Engineer: The target is FMN-dependent NADH:quinone oxidoreductase from Trichlorobacter lovleyi: MANILYITCNLKPREQSRSLTIGNEFLKRYSERHPEDRIDFLDLYRDPIQRIDTDVLNGWGKLRTGASFDLLSEDEVRKIGRIGALADQFVATDKYVFVTPMWNLGFPAELKMYIDTVCVVGKTFTYTESGAVGLLRGMGKKCLHIHSCGGFHCGSADDHSVPYLKSVMNFMGIEDFRSVVVEGMDALPHRAEEFMDKALAESREAAALF

The starting antibody Fv, numbered sequentially along each chain, is: VH: EVQLQESGPSLVKPSQTLSLTCSVTGDSITYGQWSWIRKFPGNKLEYMGYINLGGKAIYHPSLKSRISITRDTSKNQHYLQLSSVTTEDTATYYCANLSYGYWGEGTLVTVSA VL: DIVLTQSPATLSVTPGDSVSLSCRASQSVGNRLHWYQQKSHESPRLLIKYTSFLESGIPSRFSGSGSGTDFTLSINSVETEDFGMYFCQQSSQFPYTFGGGTKLEIK

Backbone model:
Amino acid sequence: MANILYITCNLKPREQSRSLTIGNEFLKRYSERHPEDRIDFLDLYRDPIQRIDTDVLNGWGKLRTGASFDLLSEDEVRKIGRIGALADQFVATDKYVFVTPMWNLGFPAELKMYIDTVCVVGKTFTYTESGAVGLLRGMGKKCLHIHSCGGFHCGSADDHSVPYLKSVMNFMGIEDFRSVVVEGMDALPHRAEEFMDKALAESREAAALF
Amino acid sequence: EVQLQESGPSLVKPSQTLSLTCSVTGDSITYGQWSWIRKFPGNKLEYMGYINLGGKAIYHPSLKSRISITRDTSKNQHYLQLSSVTTEDTATYYCANLSYGYWGEGTLVTVSA
Amino acid sequence: DIVLTQSPATLSVTPGDSVSLSCRASQSVGNRLHWYQQKSHESPRLLIKYTSFLESGIPSRFSGSGSGTDFTLSINSVETEDFGMYFCQQSSQFPYTFGGGTKLEIK
């Protein structure tokens, strides 16, 4: 039995979102094959995440100098606690599915805020004499990135979405990273159904192997 | 806005089958997991089972021999059937999606001769 | 089945008091412990999911803490609208289970 964290950052209704449609097909097929597996849903626009702010930086600074938790303000405790809870959820997850649209050659800002909360020293990575090393290596964790693009930027030098997420997951030690990408949806609208059908087929294949 | 509404008979005789419908508006039942939960007199809650995105149902082991949870995606509805009911099945029945905290209004079903 | 034991069964308080409600699991549930409020003649309302994640629209006077087997729902400065039943629920192992509830009532 595995647990999956299904992470979305889409504002459109599901029926109007290409990435959410592909993600739903993936989950449908996955659930047919793994009916006992747990799926935790995290909607980054609905479930508030804690941005790193002055309280967080100050509280972390106090803790680094050996201060006890009692010396943190109420806001510092609450905010650092929230970041810790999000990171703990991330660490406890076996399989990660990110569902994102391409916005401005990347993904929506809410995903970057989430990444900031889960990249935590001592939980997902640590420092050594030779640099940072991921703490999630060798745990069999898997990641799938489902990503939609209006143009043809994915996999090019202009793409700062799929390669960025891959790099961050690898940084934490999660090396099994795959993607299902639909491109050209706005650039060639007369072929949009063809592109969508291909991405849906790839998502079903991904579900069989994930 | 997502809304869930239970419907079905409020009185069922012992040994018969209790049948309830959950009608969902504002979201598709093909997304997420959709559950049946009942509240007994005395405020005890029991999670009866759910149907997943792939249409597979998972049942509480104590109910497994007499429960069925199904869906009709074209009507955006899911259904509970509980066979061989007794007076101990008297409860308020809720449909729910617990991942998002969606609950129906609940329907009281009384099992009485 | 994982048994969730809530205490106290009834908690009588004056508006403005701060309170803590306990939920203890018979085995570890990790962070998969959720809190619901149910007022008379209403459906349950999700307050907190995954131990400490406050649901959208829930006042910040509610908070959750704990891990493993011991969990707490805290209400800072109880308001009159907070009176009712509170249930914990685990989603770690099927069958998922609910606690017996804590009734929060006016003193």

Analyst: All structures and binding outcomes here are computed, not measured in a lab.

Engineer: The first round is light-chain R32K+S91T. In CDR-L1, R32 salt-bridges target D40 and rests against the like-charged target R38, which S91 in CDR-L3 only grazes. Would you expect this to destabilise the complex?

Analyst: Yes, it is predicted to be greatly destabilised, with no reliable binding arrangement. Lysine keeps the charge but may miss arginine's flat, stackable tip, though the threonine could equally be responsible.

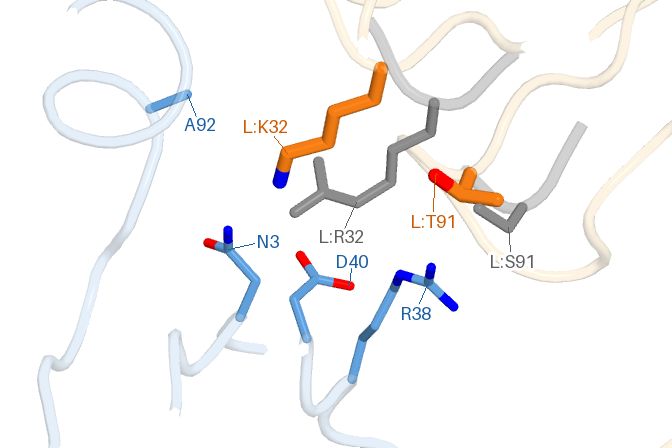
Light-chain R32K+S91T near target R38 and D40, with old side chains gray, new ones orange and target residues blue. The close-ups each come from a single predicted structure, whose polar contacts are dashed; the text goes by what most predictions agree on, which may be fewer bonds.

Engineer: Next is heavy-chain G54H + light-chain Y96Q. G54 in CDR-H2 skims target K28, S31 and E32, and Y96 in CDR-L3 brushes target R38. Pick the word for predicted binding: stronger or weaker?

Analyst: Much weaker, and the model cannot place the antibody with confidence. Histidine may not fit where glycine lies beside the target helix, or the lost tyrosine may have supported neighbouring loops.

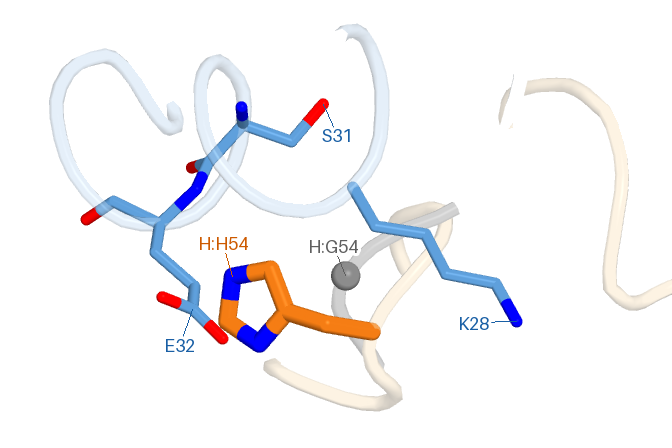
Heavy-chain G54H beside target K28, S31 and E32.

Engineer: In heavy-chain D27S+Y102F, CDR-H1's D27 starts out salt-bridged to target R14, and CDR-H3's Y102 hydrogen-bonded to target R46. Weaker or stronger?

Analyst: Weaker, by prediction. S27 makes no lasting contact and F102 hardly reaches R46, although heavy-chain S99 now leans on target F41. Removing two polar partners for the target's arginines probably explains the drop.

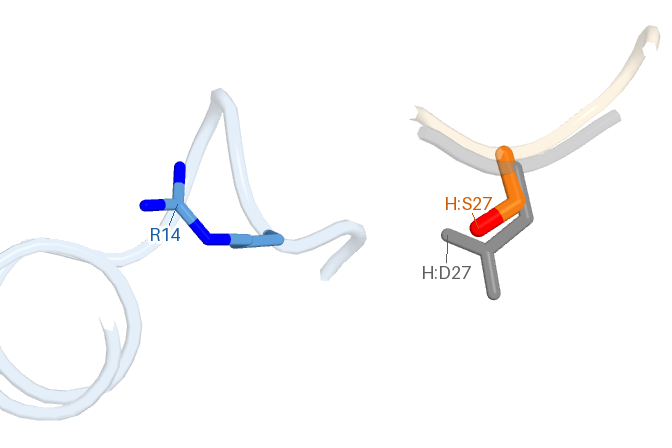
Heavy-chain D27S near target R14.

Engineer: Light-chain Y96F alone changes the tyrosine that brushes target R38. True or false: it strengthens predicted binding.

Analyst: False; predicted binding weakens. F96 brushes R38 just as lightly, so the contacts don't explain it. The hydroxyl seems to matter, perhaps within the antibody itself.

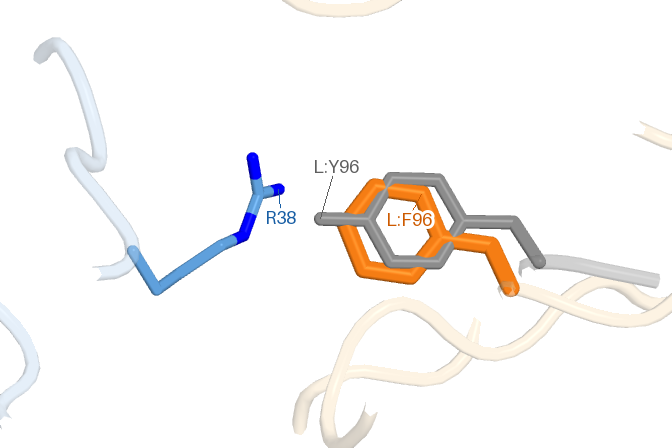
Light-chain Y96F beside target R38.

Engineer: Consider heavy-chain L53W + light-chain R32W. L53 in CDR-H2 sits against target L27, and R32 meets target R38 and D40. Is this variant predicted to bind more strongly?

Analyst: No, far more weakly, with no dependable placement. Tryptophan cannot salt-bridge D40, and it may crowd the helix around L27. Both variants replacing R32 fare badly, but each carries a second mutation.

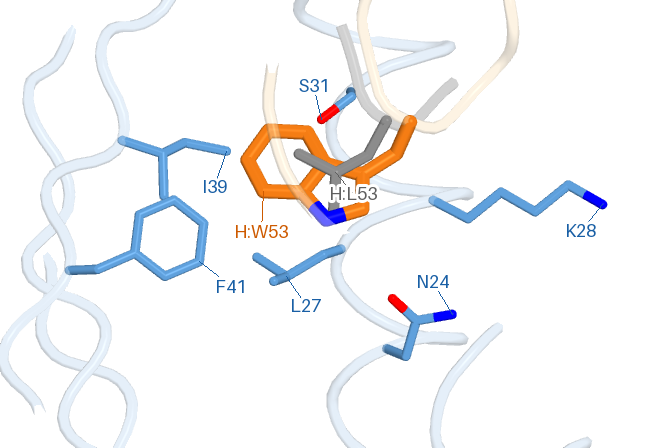
Heavy-chain L53W near target N24, L27, K28 and S31.

Engineer: Then comes heavy-chain D27V + light-chain F53Y. D27 pairs with target R14, while F53 in CDR-L2 lies on target A85 and L86. Can this be regarded as beneficial?

Analyst: No, it is predicted to be highly detrimental, leaving the complex's geometry uncertain. Valine cannot balance R14's charge, and tyrosine may push a hydroxyl into a nonpolar contact. Their effects can't be separated.

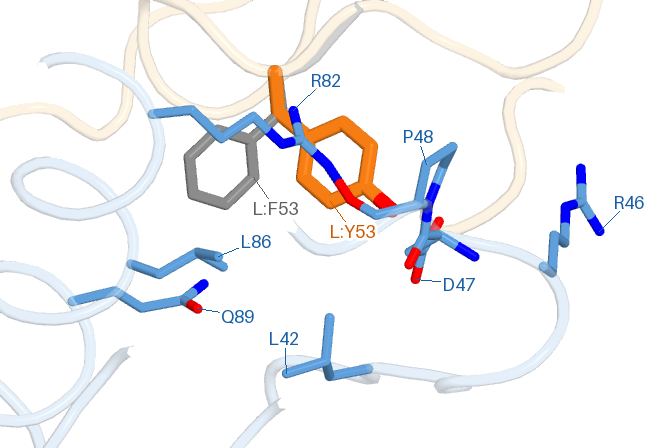
Light-chain F53Y, laid onto the template's pose, near target R82, L86 and Q89.

Engineer: Heavy-chain Y100F alters a CDR-H3 tyrosine that presses on target F41 and R46 and hydrogen-bonds R46 through its backbone. Would you expect it to destabilise the complex?

Analyst: No, the complex is predicted to be stabilised, and this becomes the template. F100 stays against F41, joined by heavy-chain S99, though its R46 contacts drop away in this structure. A plain aromatic ring probably suits F41 without the cost of partly burying a hydroxyl.

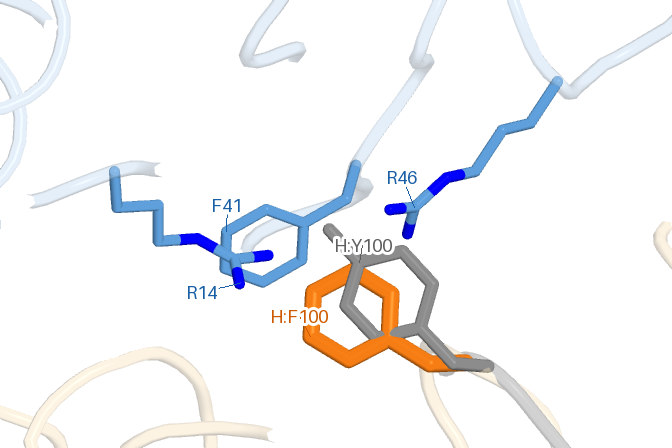
Heavy-chain Y100F among target R14, F41 and R46.

Engineer: On that template, take heavy-chain Y31L. This CDR-H1 tyrosine nestles among target Y6, R14, N24 and F41. Which word fits the predicted binding, stronger or weaker?

Analyst: Weaker. L31 is left just grazing N24. Leucine is hydrophobic but apparently lacks the reach and flat face needed to span the target's helix and strand residues.

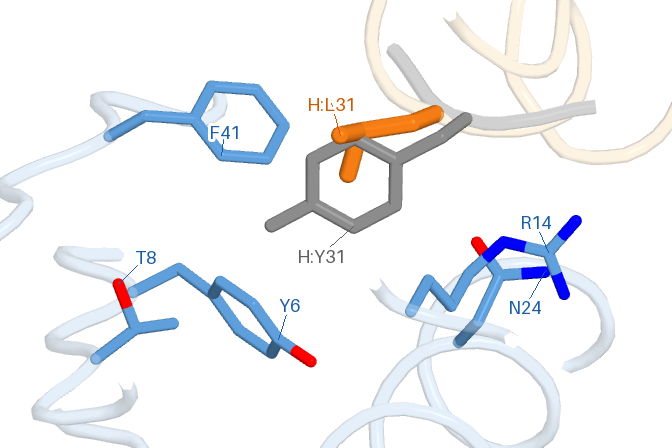
Heavy-chain Y31L among target Y6, R14, N24 and F41.

Engineer: Now heavy-chain N52L + light-chain Y50N. N52 in CDR-H2 touches target S31 and hydrogen-bonds its backbone; Y50 in CDR-L2 lies against target D40 and hydrogen-bonds it. Weaker or stronger?

Analyst: Far weaker in the prediction, which yields no trustworthy complex. Leucine's side chain cannot hydrogen-bond, and asparagine is probably too short to reach D40, so both chains may lose an anchor.

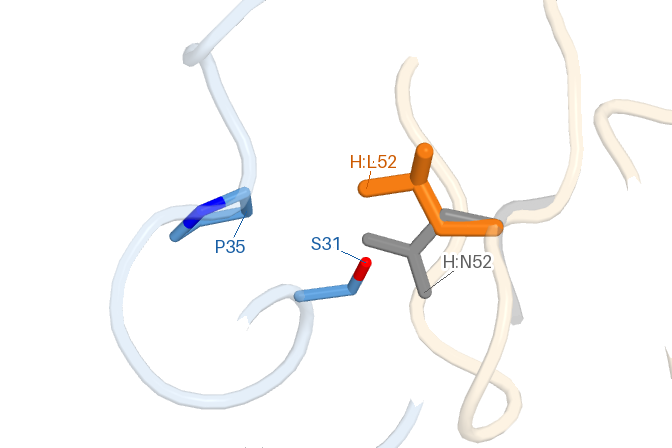
Heavy-chain N52L, laid onto the template's pose, near target S31 and P35.

Engineer: Heavy-chain Y50L+N52Y lies wholly in CDR-H2, where Y50 lightly touches target P35 and N52 holds target S31. True or false: it strengthens predicted binding.

Analyst: False; predicted binding falls sharply, and the antibody's position is again unresolved. Neither leucine nor tyrosine may reproduce N52's short hydrogen bond to the target backbone, although neither substitution appears alone.

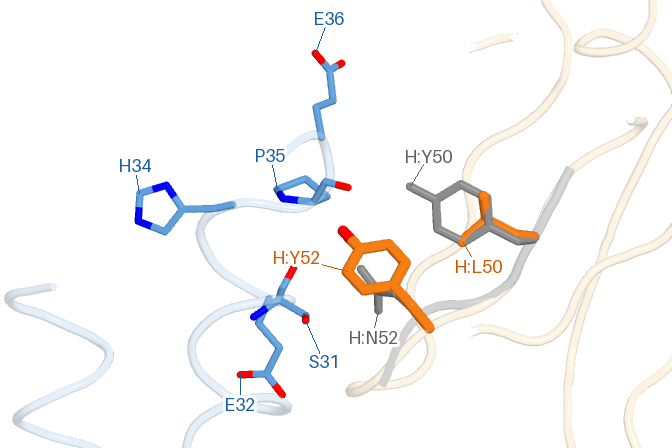
Heavy-chain Y50L+N52Y, laid onto the template's pose, near target S31, E32 and P35.

Engineer: What about heavy-chain Q33D+L53P? Q33 in CDR-H1 has no consistent target contact, and L53 rests on target L27. Is it predicted to bind more strongly?

Analyst: Yes, it appears to, and it is the new template. D33 still has no stable contact, while P53 fits against target L27, K28 and S31. Heavy-chain T30 now hydrogen-bonds target N24 and meets K28, and heavy-chain Y31 trades N24 for L27. Heavy-chain I58 and S99 loosen from target P35 and F41, respectively. Compact, rigid proline may seat the loops closer to the helix, though D33 could contribute indirectly.

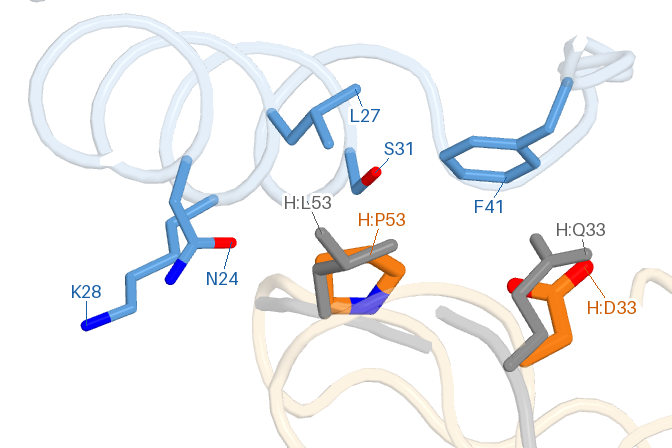
Heavy-chain Q33D+L53P with target N24, L27, K28, S31 and F41.

Engineer: That brings us to heavy-chain I58M+S99N. I58 in CDR-H2 now only skims target P35, as S99 in CDR-H3 does target F41. Can the pair be considered beneficial?

Analyst: Yes, it is predicted to help, and both mutations join the template. M58 has no persistent target contact, but N99 settles against F41. Asparagine's longer, flat amide may cover that ring better than serine, though a role for methionine isn't excluded.

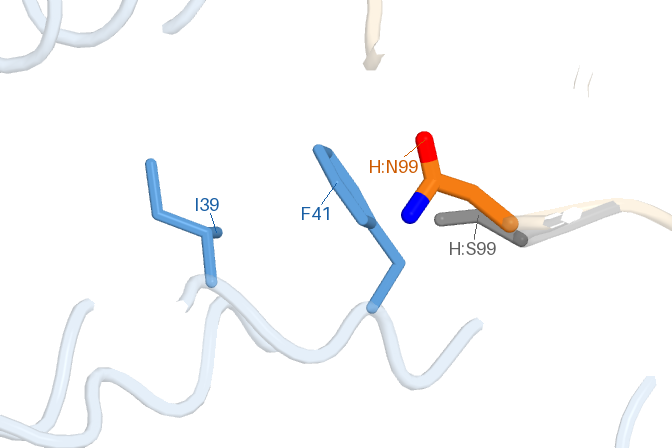
Heavy-chain S99N beside target I39 and F41.

Engineer: Next is heavy-chain K56H + light-chain E55Y. K56 in CDR-H2 lies along target E32 and P35. E55 in CDR-L2 salt-bridges target R46, close to the like-charged target D47. Would you expect destabilisation?

Analyst: Yes, the modelled complex is less stable. H56 keeps both contacts and adds a hydrogen bond to E32's backbone, but Y55 only brushes target R46, D47 and P48. Heavy-chain Y102 gains a hydrogen bond to R46, while heavy-chain Y31 loses one to target R14, and heavy-chain F100 exchanges the template's backbone bond to R46 for packing. The lost salt bridge and hydrogen bonds plausibly outweigh the gains.

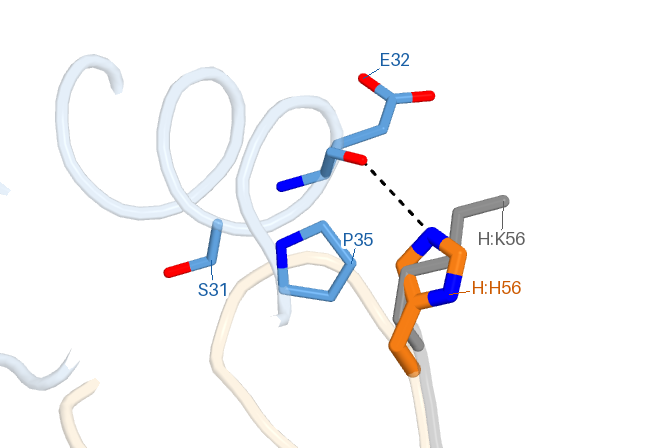
Heavy-chain K56H near target S31, E32 and P35.

Engineer: Take heavy-chain F100L + light-chain F53Q. F100 sits on target F41 with its backbone bonded to target R46, and F53 covers target A85 and L86. Choose the word: stronger or weaker?

Analyst: Weaker, as computed. L100 makes only glancing contact with target R14 and F41, and Q53 with target R82, L86 and Q89. Both sites lose close packing, suggesting that a broad nonpolar ring serves them better.

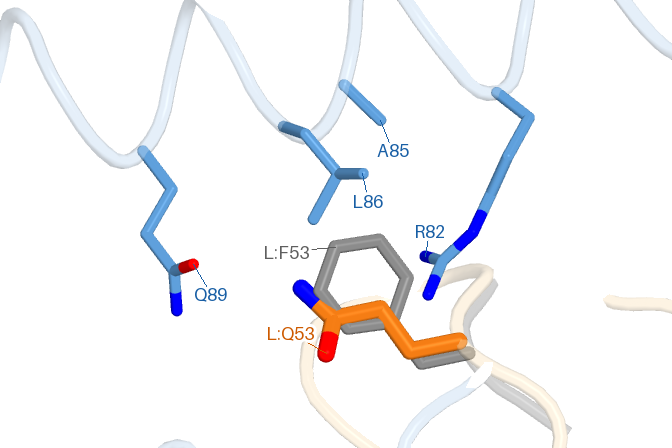
Light-chain F53Q near target R82, A85, L86 and Q89.

Engineer: In heavy-chain T30H+F100R, the original T30 in CDR-H1 hydrogen-bonds target N24 and touches target K28, while F100 engages target F41 and R46. Weaker or stronger?

Analyst: Predicted to be much weaker, with no convincing docked structure. Arginine would bring positive charge near target R14 and R46, and histidine may be too large for threonine's place against the helix. Either could be enough.

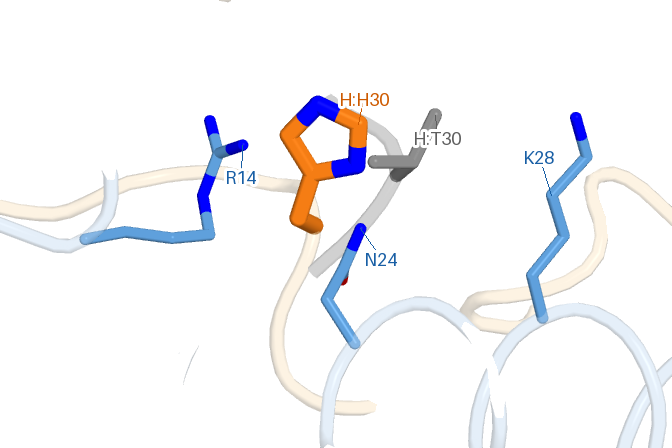
Heavy-chain T30H near target R14, N24 and K28.

Engineer: Which design comes out best overall?

Analyst: The template carrying heavy-chain Q33D+L53P+I58M+S99N+Y100F, with the light chain unchanged. It is predicted to bind far better than the start, with a confidently modelled interface: VH: EVQLQESGPSLVKPSQTLSLTCSVTGDSITYGDWSWIRKFPGNKLEYMGYINPGGKAMYHPSLKSRISITRDTSKNQHYLQLSSVTTEDTATYYCANLNFGYWGEGTLVTVSA VL: DIVLTQSPATLSVTPGDSVSLSCRASQSVGNRLHWYQQKSHESPRLLIKYTSFLESGIPSRFSGSGSGTDFTLSINSVETEDFGMYFCQQSSQFPYTFGGGTKLEIK

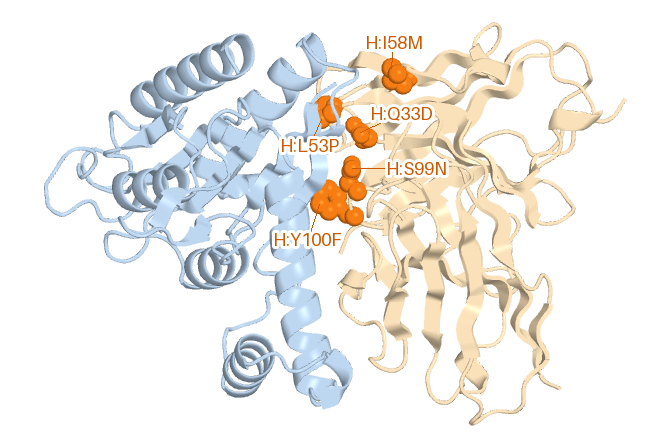
The final complex, with the target pale blue, the binder pale orange and the side chains that differ from the start as orange spheres.

Engineer: So what does this target want from a binder?

Analyst: The predictions favor aromatic rings around target F41: tyrosine at heavy-chain 31, which also reaches target Y6, R14 and L27, and phenylalanine at heavy-chain 100, with asparagine at 99 alongside. Along the target helix from N24 to S31, they favor compact residues, namely heavy-chain T30, N52, P53 and G54.

The target's charges appear to want partners: heavy-chain D27 for R14, light-chain E55 for R46, light-chain framework K49 for D47, and light-chain R32 and Y50 for D40. Light-chain F53 supplies a nonpolar face for target A85 and L86.

The predictions argue against replacing heavy-chain Y31 with leucine or removing the hydroxyl of light-chain Y96. More tentatively, since these mutations come in pairs, they argue against bulk beside the helix, broken salt bridges and a nonaromatic residue at heavy-chain 100.